A tyrosine in a short helix, flanked by leucine, glycine and phenylalanine, marks the site studied here on 50S ribosomal protein L9 from Buchnera aphidicola. The binder was a 66-residue helical minibinder. All structures and binding outcomes below were computed, not measured.

Target sequence: MQIILLEKISNLGNKGDIVKVLPGYANNFLIPSKKAVLATKKNITYFENKKLEIKKQIDQKIISSKNKVDQIKSIGMINIASKSSIDGKFFGSIGVRDIINTLQSLGIIVHKSEINLLSNTIRSVGKYEVVFSPYKNISTTFIVNAISKK

Starting binder: SEEETMIRQARAFMELMEERYPNASNAQLERKARKFFSGDSDEALLRAFFREFRKLLREREAARRQ

Modelled complex:
Amino acid sequence: MQIILLEKISNLGNKGDIVKVLPGYANNFLIPSKKAVLATKKNITYFENKKLEIKKQIDQKIISSKNKVDQIKSIGMINIASKSSIDGKFFGSIGVRDIINTLQSLGIIVHKSEINLLSNTIRSVGKYEVVFSPYKNISTTFIVNAISKK
Amino acid sequence: SEEETMIRQARAFMELMEERYPNASNAQLERKARKFFSGDSDEALLRAFFREFRKLLREREAARRQ
């Protein structure tokens, strides 16, 4: 009896796999527990199309992530100004939202989760290295130049 | 192969049995398995399945005595 797994089952297979099982296992546990469905032609076609759709979405995400990394590499450095004392200490701070807003003004839309600022905030003038990581194993660094605003 | 398929299935079924009946004896687990598959008619597949299942029961008993 052939079934399609709806979830990963150790020693049996991964989600979407077509496996041959004893009818008792399928009829008395896997199907009633909604862990599998019969491997009918209709069900096989549905899950094959679902796999292709998911792969397409992942490939599109990888391509868009690489394009954003290239955009950020071409900029290299952004300037963010804030009011500071004579010593160069800001009265407030520069955070991830300020970085996102500046990148958006340059035509690059990023999410907070994709930006890693080691100090969490910038409190004085200077140059700070920031990591942009839009996808697993796809990342780059760029410079935030924190400057004094008159 | 069908034998490899039955071996993998026996291992998956053993995990189910240990989850549901963690304190059952090997004799109790084998009795439950025979009842579970009592409607199955493919004797060659059942033989391959129970060969591996009984092997796993022996390994389970040895591990519990340690």
């Amino acid at each position: 009896m052939q079934i399609i797994l709806l979830e990963k089952i150790s020693n049996l297979g991964n989600k979407g796999d077509i496996v041959k099982v004893l009818p008792g296992y399928a009829n008395n546990f896997l199907i009633p527990s909604k862990k599998a469905v019969l491997a009918t032609k209709k069900n096989i076609t549905y899950f094959e199309n679902k796999k292709l759709e998911i792969k397409k979405q992942i490939d599109q995400k990888i391509i868009s992530s690489k394009n954003k990394v290239d955009q950020i590499k071409s900029i290299g450095m952004i300037n963010i100004a804030s009011k500071s004392s004579i010593d160069g200490k800001f009265f407030g701070s520069i955070g991830v939202r300020d970085i996102i807003n500046t990148l958006q003004s340059l035509g690059i839309i990023v999410h907070k989760s994709e930006i890693n600022l080691l100090s969490n905030t910038i409190r004085s003038v200077g140059k700070y290295e920031v990591v942009f990581s839009p996808y697993k194993n796809i990342s780059t660094t760029f410079i935030v130049n924190a400057i004094s605003k008159k | 192969s069908e034998e490899e398929t039955m071996i993998r299935q026996a291992r998956a079924f053993m995990e189910l049995m240990e989850e549901r009946y963690p304190n059952a004896s090997n004799a109790q687990l084998e009795r439950k398995a025979r009842k579970f598959f009592s409607g199955d008619s493919d004797e060659a597949l059942l033989r391959a399945f129970f060969r591996e299942f009984r092997k796993l029961l022996r390994e389970r008993e040895a591990a519990r005595r340690q």

At the start, the binder's first helix ran past target Ser10, Asn11, Lys20 and Tyr25. Its second helix and the following loop met the target from Leu22 to Phe29, and its third helix reached Leu22. Each variant changed the binder and was compared with the reference, the best design up to that point.

## Variant 1: Glu2Val

Glu2Val was predicted to be neutral. The glutamate, near the binder's N-terminus, had formed a salt bridge with target Lys20, whereas valine made no lasting contact. This peripheral charge pair appeared dispensable, and the reference stayed the same.

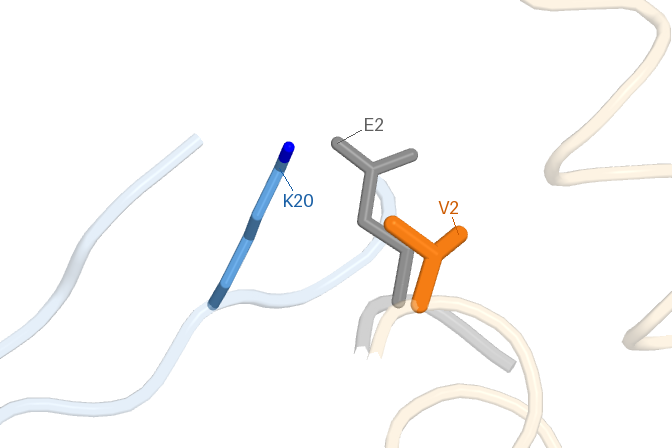
Glu2Val beside target Lys20, with the old side chain in gray, the new one in orange and the target in blue. Throughout, dashed lines are the polar contacts of just the one model drawn; the text goes by what most predictions agree on, which may be fewer bonds.

## Variant 2: Arg11Ser

Arg11Ser left computed binding about level and was not kept. Both side chains touched target Asn11 from the first helix, suggesting that arginine's length and charge added little.

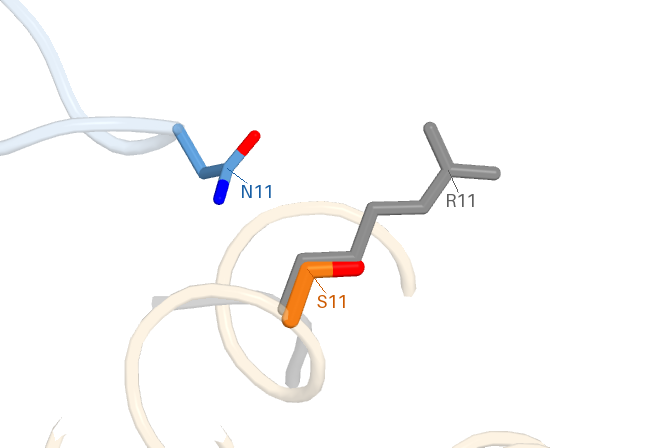
Arg11Ser with target Asn11.

## Variant 3: Arg8Glu + Asp40Asn

Arg8Glu + Asp40Asn ranked worse and was dropped. Arg8 had only grazed target Asn11 and Leu12, while Asp40, in the loop, had touched target Pro23 and hydrogen-bonded to the Gly24 backbone. The variant could not be placed reliably on the target. Either the charge reversal or the loss of the carboxylate could have been responsible.

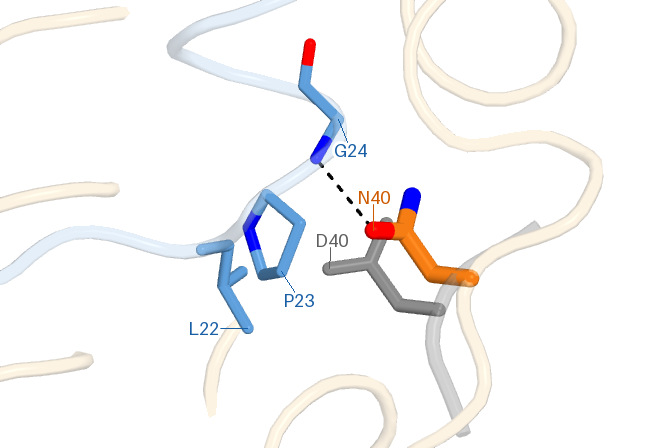
Asp40Asn with target Leu22, Pro23 and Gly24.

## Variant 4: Asp40Ile

With Asp40Ile, computed binding went down sharply, and the change was discarded. No dependable binding geometry emerged. Isoleucine's side chain cannot accept a hydrogen bond, so losing the link to the target's Gly24 backbone was a plausible cause, as was branched bulk in the loop.

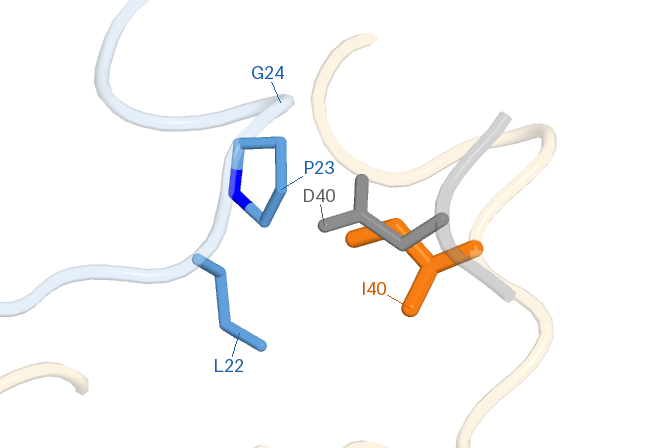
Asp40Ile near target Leu22, Pro23 and Gly24.

## Variant 5: Phe13Met + Phe36Tyr

Phe13Met + Phe36Tyr was predicted to be beneficial and became the reference. In the first helix, Met13 kept the contact with target Tyr25 and added a hydrogen bond to it through its own backbone. In the second, Tyr36 retained target Asn28 and Phe29 but gave up Gly24 and Tyr25. Binder Leu16 and Met17 newly reached target Lys35 and Phe29, respectively, while binder Arg20 left Phe29. Flexible methionine may have let the helix settle around Tyr25, though neither change was tested alone.

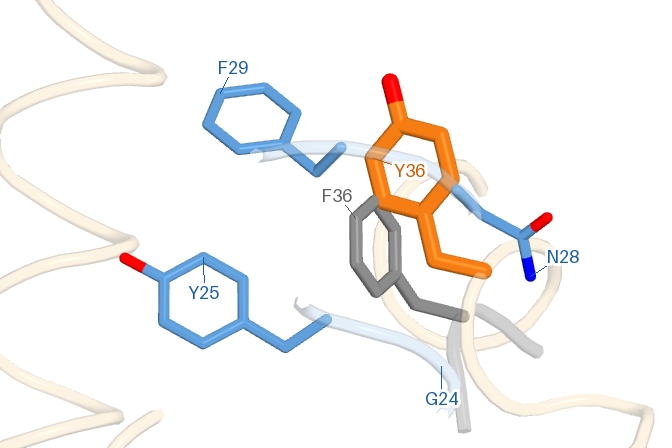
Phe36Tyr with target Gly24, Tyr25, Asn28 and Phe29.

## Variant 6: Arg8Ile + Phe37Met

Arg8Ile + Phe37Met ranked far worse and was set aside. Arg8 had rested against target Asn11, and Phe37 had covered target Leu22, Gly24 and Tyr25. The new complex was too uncertain to interpret, leaving open whether the fault lay in removing arginine or in replacing the ring with a flexible chain.

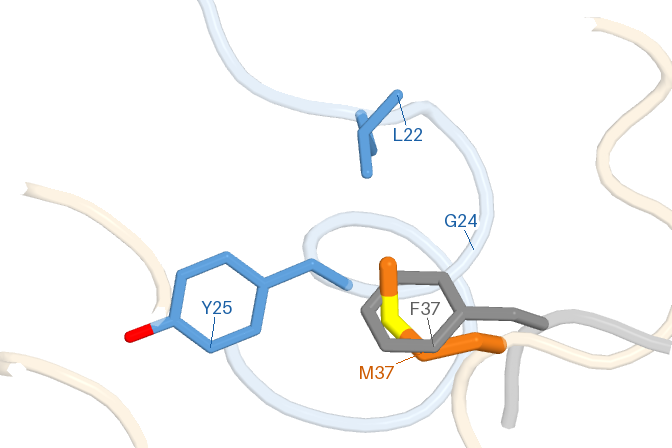
Phe37Met with target Leu22, Gly24 and Tyr25.

## Variant 7: Phe37Tyr + Asp40Gln

Phe37Tyr + Asp40Gln was predicted to be strongly deleterious, so the reference stood. No credible pose was found. Tyrosine added a hydroxyl to the ring that had faced target Leu22, Gly24 and Tyr25, and glutamine lengthened and neutralized the side chain bonded to Gly24. Either could have disturbed this close approach.

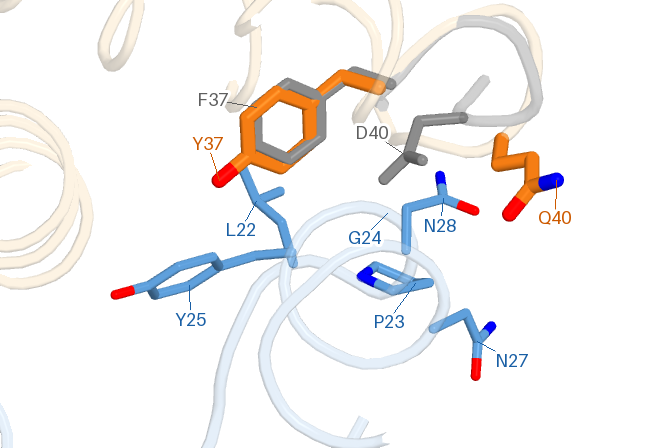
Phe37Tyr + Asp40Gln near target Leu22, Pro23, Gly24, Tyr25 and Asn28.

## Variant 8: Tyr36Ser + Asp40Trp

Computed binding went down steeply with Tyr36Ser + Asp40Trp, which was not retained. Its position on the target was unresolved. Serine probably offered too little surface to replace tyrosine against target Asn28 and Phe29, and tryptophan put a large ring where aspartate had bonded to Gly24. Their effects could not be separated.

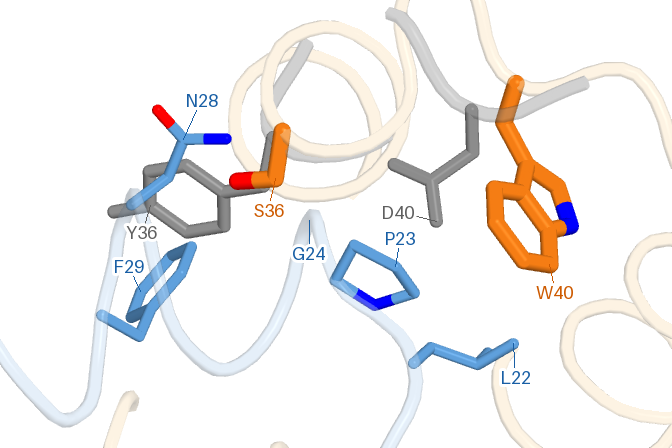
Tyr36Ser + Asp40Trp with target Leu22, Pro23, Gly24, Asn28 and Phe29.

## Variant 9: Tyr36Ile + Phe37Leu

Tyr36Ile + Phe37Leu ranked better and was carried forward. Ile36 still met target Phe29 and kept its backbone hydrogen bond to Asn28, though it no longer leaned on that residue. Leu37 covered target Leu22, Gly24 and Tyr25, as phenylalanine had. Compact aliphatic side chains may have fitted this surface more closely than rings, but the contacts, which showed no gains, did not explain the improvement.

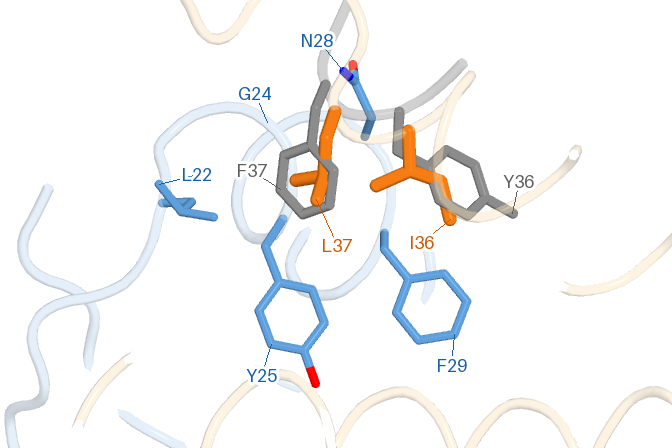
Tyr36Ile + Phe37Leu with target Leu22, Gly24, Tyr25, Asn28 and Phe29.

## Variant 10: Met6Trp + Gln9Val

For Met6Trp + Gln9Val, computed binding went down a long way, and the pair was rejected. Trp6 added target Val21 to methionine's contact with Leu22. Val9 still touched target Val21 and Tyr25 but lacked glutamine's hydrogen bonds to the Lys20 and Leu22 backbone. Leaving that stretch of strand and loop without its polar partner was a likely cost, although tryptophan's bulk may also have mattered.

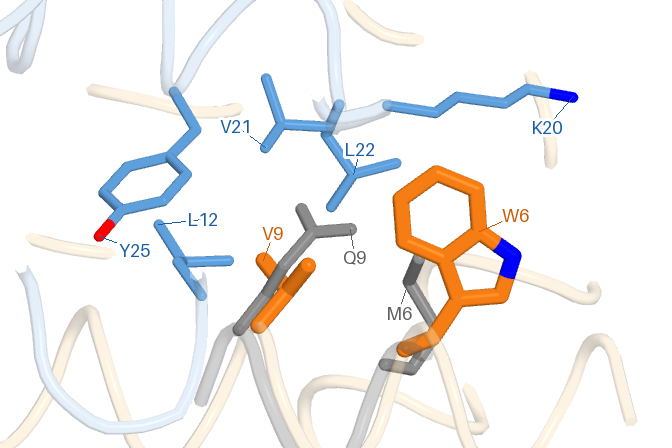
Met6Trp + Gln9Val with target Leu12, Lys20, Val21, Leu22 and Tyr25.

## Variant 11: Glu15Asp

Glu15Asp ranked about the same and was not adopted. Glutamate had hydrogen-bonded to target Ser10 and Asn11, while the shorter aspartate reached only Asn11. That loop seemed to accept either acid.

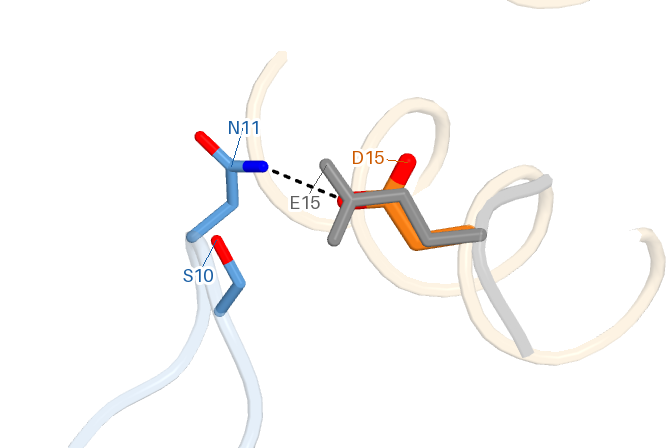
Glu15Asp with target Ser10 and Asn11.

## Variant 12: Leu45Gln

Computed binding hardly moved with Leu45Gln, so leucine stayed. Glutamine kept the third helix in touch with target Leu22, suggesting that this position tolerated polarity. Binder Gln9 lost its bond to the target's Lys20 backbone, without evident cost.

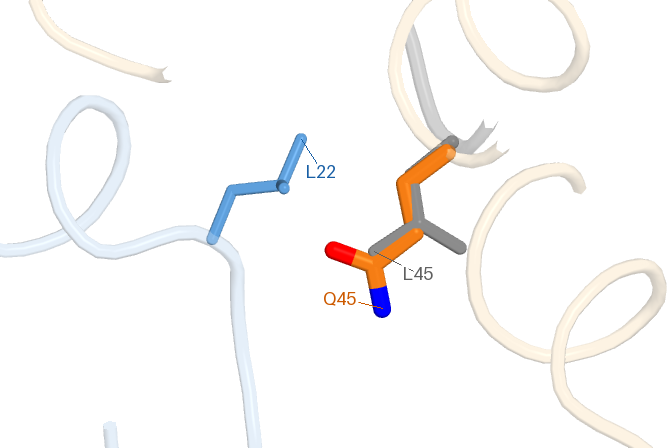
Leu45Gln with target Leu22.

## Variant 13: Ile36Met + Asp40Ser

Ile36Met + Asp40Ser was predicted to be deleterious and went no further. Met36 kept isoleucine's contacts and added target Tyr25, while Ser40 preserved the bond to target Gly24 and touched Leu22. However, binder Met13 lost its bond to Tyr25, Leu37 left Gly24, and Leu16 left target Lys35. New contacts between the binder's N-terminus and target Lys20 apparently did not compensate. A hydrogen bond from position 40 was thus no guarantee on its own.

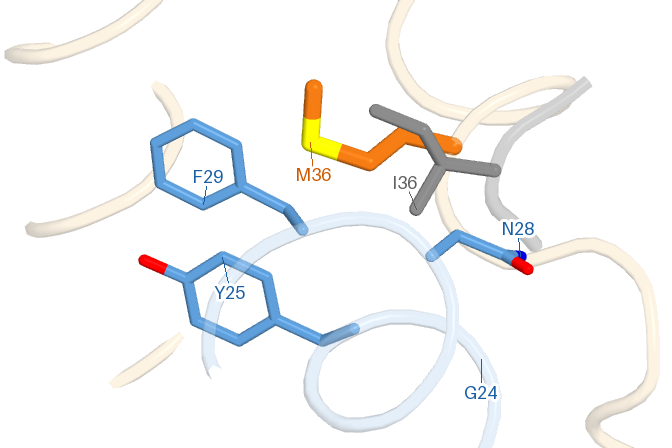
Ile36Met with target Gly24, Tyr25, Asn28 and Phe29.

## Variant 14: Leu16Met + Leu37Asn

Leu16Met + Leu37Asn ranked much worse and was abandoned. Met16 extended leucine's contacts with target Phe29 and Lys35 to Ile9 and Leu30, but Asn37 only skimmed target Leu22, Gly24 and Tyr25. Binder Met13 and Gln9 also lost their bonds to target Tyr25 and Lys20, respectively. A polar amide on that largely nonpolar patch was the likelier cause, though it was not isolated.

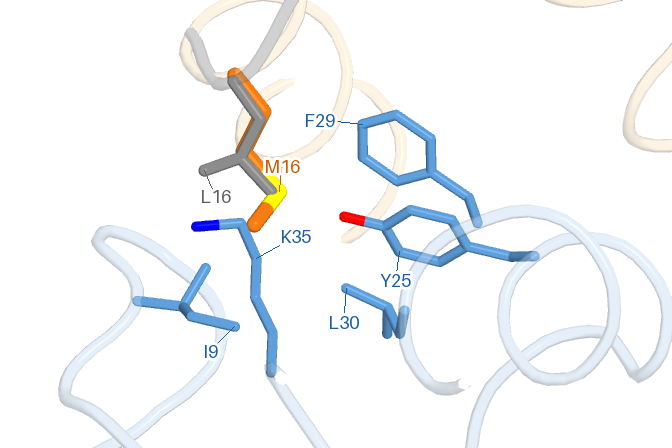
Leu16Met with target Ile9, Tyr25, Phe29, Leu30 and Lys35.

## Variant 15: Ala12Ser

With Ala12Ser, computed binding went up, making this the new reference. Serine kept alanine's contact with target Leu12 and added a hydrogen bond to target Tyr25. The small hydroxyl probably gave the tyrosine a polar partner without crowding the first helix.

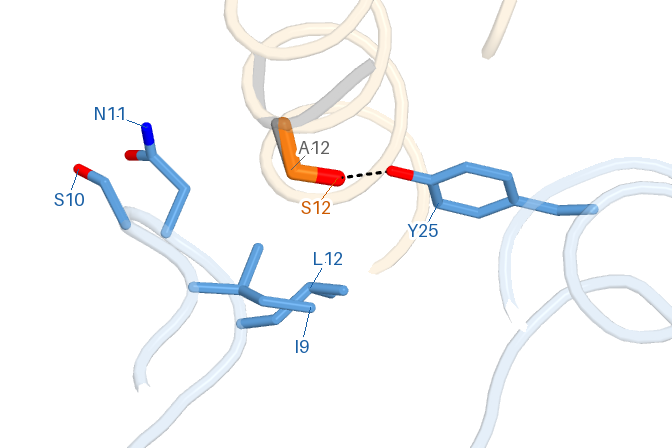
Ala12Ser with target Ile9, Ser10, Asn11, Leu12 and Tyr25.

## Variant 16: Met17Leu + Glu43Gln

Met17Leu + Glu43Gln was predicted to be neutral and was not kept. Leucine lay against target Phe29 as methionine had, so either nonpolar side chain seemed adequate. Position 43, in the third helix, had no persistent target contact before or after.

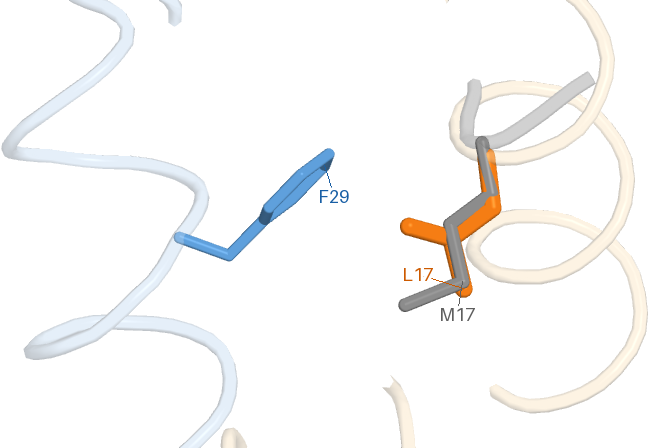
Met17Leu with target Phe29.

## Variant 17: Glu15Asp + Ser38Ala

Glu15Asp + Ser38Ala made no clear difference to the ranking, and the reference remained. Glutamate's hydrogen bond to target Ser10 gave way to one from aspartate to Asn11, apparently an even trade. Neither residue at loop position 38 engaged the target consistently.

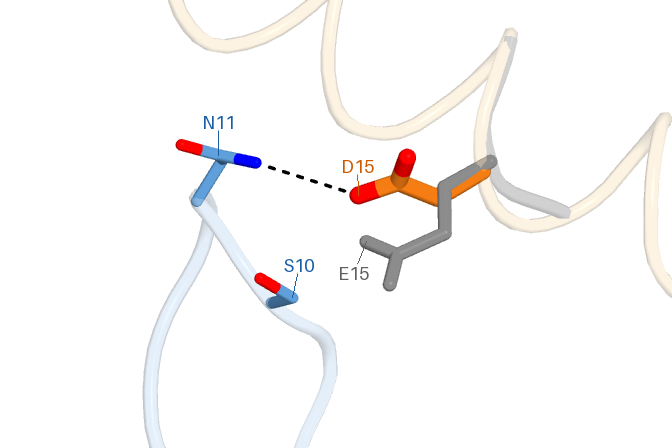
Glu15Asp beside target Ser10 and Asn11.

## The final design

Variant 15 was the best overall. It carried Ala12Ser + Phe13Met + Phe36Ile + Phe37Leu, ranked far better than the start and had a confidently predicted interface.

Final binder: SEEETMIRQARSMMELMEERYPNASNAQLERKARKILSGDSDEALLRAFFREFRKLLREREAARRQ

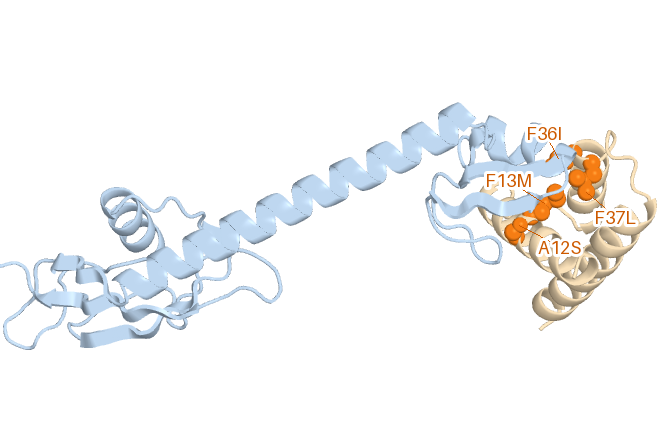
The final complex, with the target in pale blue, the binder in pale orange and side chains that differ from the start as orange spheres.

## What this target wants

The predictions favored a binder built around target Tyr25, with a small hydroxyl at binder position 12 to bond to it and methionine at 13 alongside. Compact nonpolar side chains were favored at 36 and 37, with isoleucine against target Phe29 and leucine over Leu22, Gly24 and Tyr25. Nonpolar residues at 16 and 17 completed the cover of Phe29.

The best designs also kept polar partners for the target's backbone: Gln9 for Lys20 and Leu22, and Asp40 for Gly24. Every variant that replaced Asp40 ranked worse, though only isoleucine was tested alone. Binder positions 2, 11, 15, 38, 43 and 45 tolerated the changes tried.

The predictions argued against replacing Asp40. With less certainty, since these changes came in pairs, they also disfavored a nonpolar residue at 9, a polar one at 37, serine at 36 and the loss of Arg8.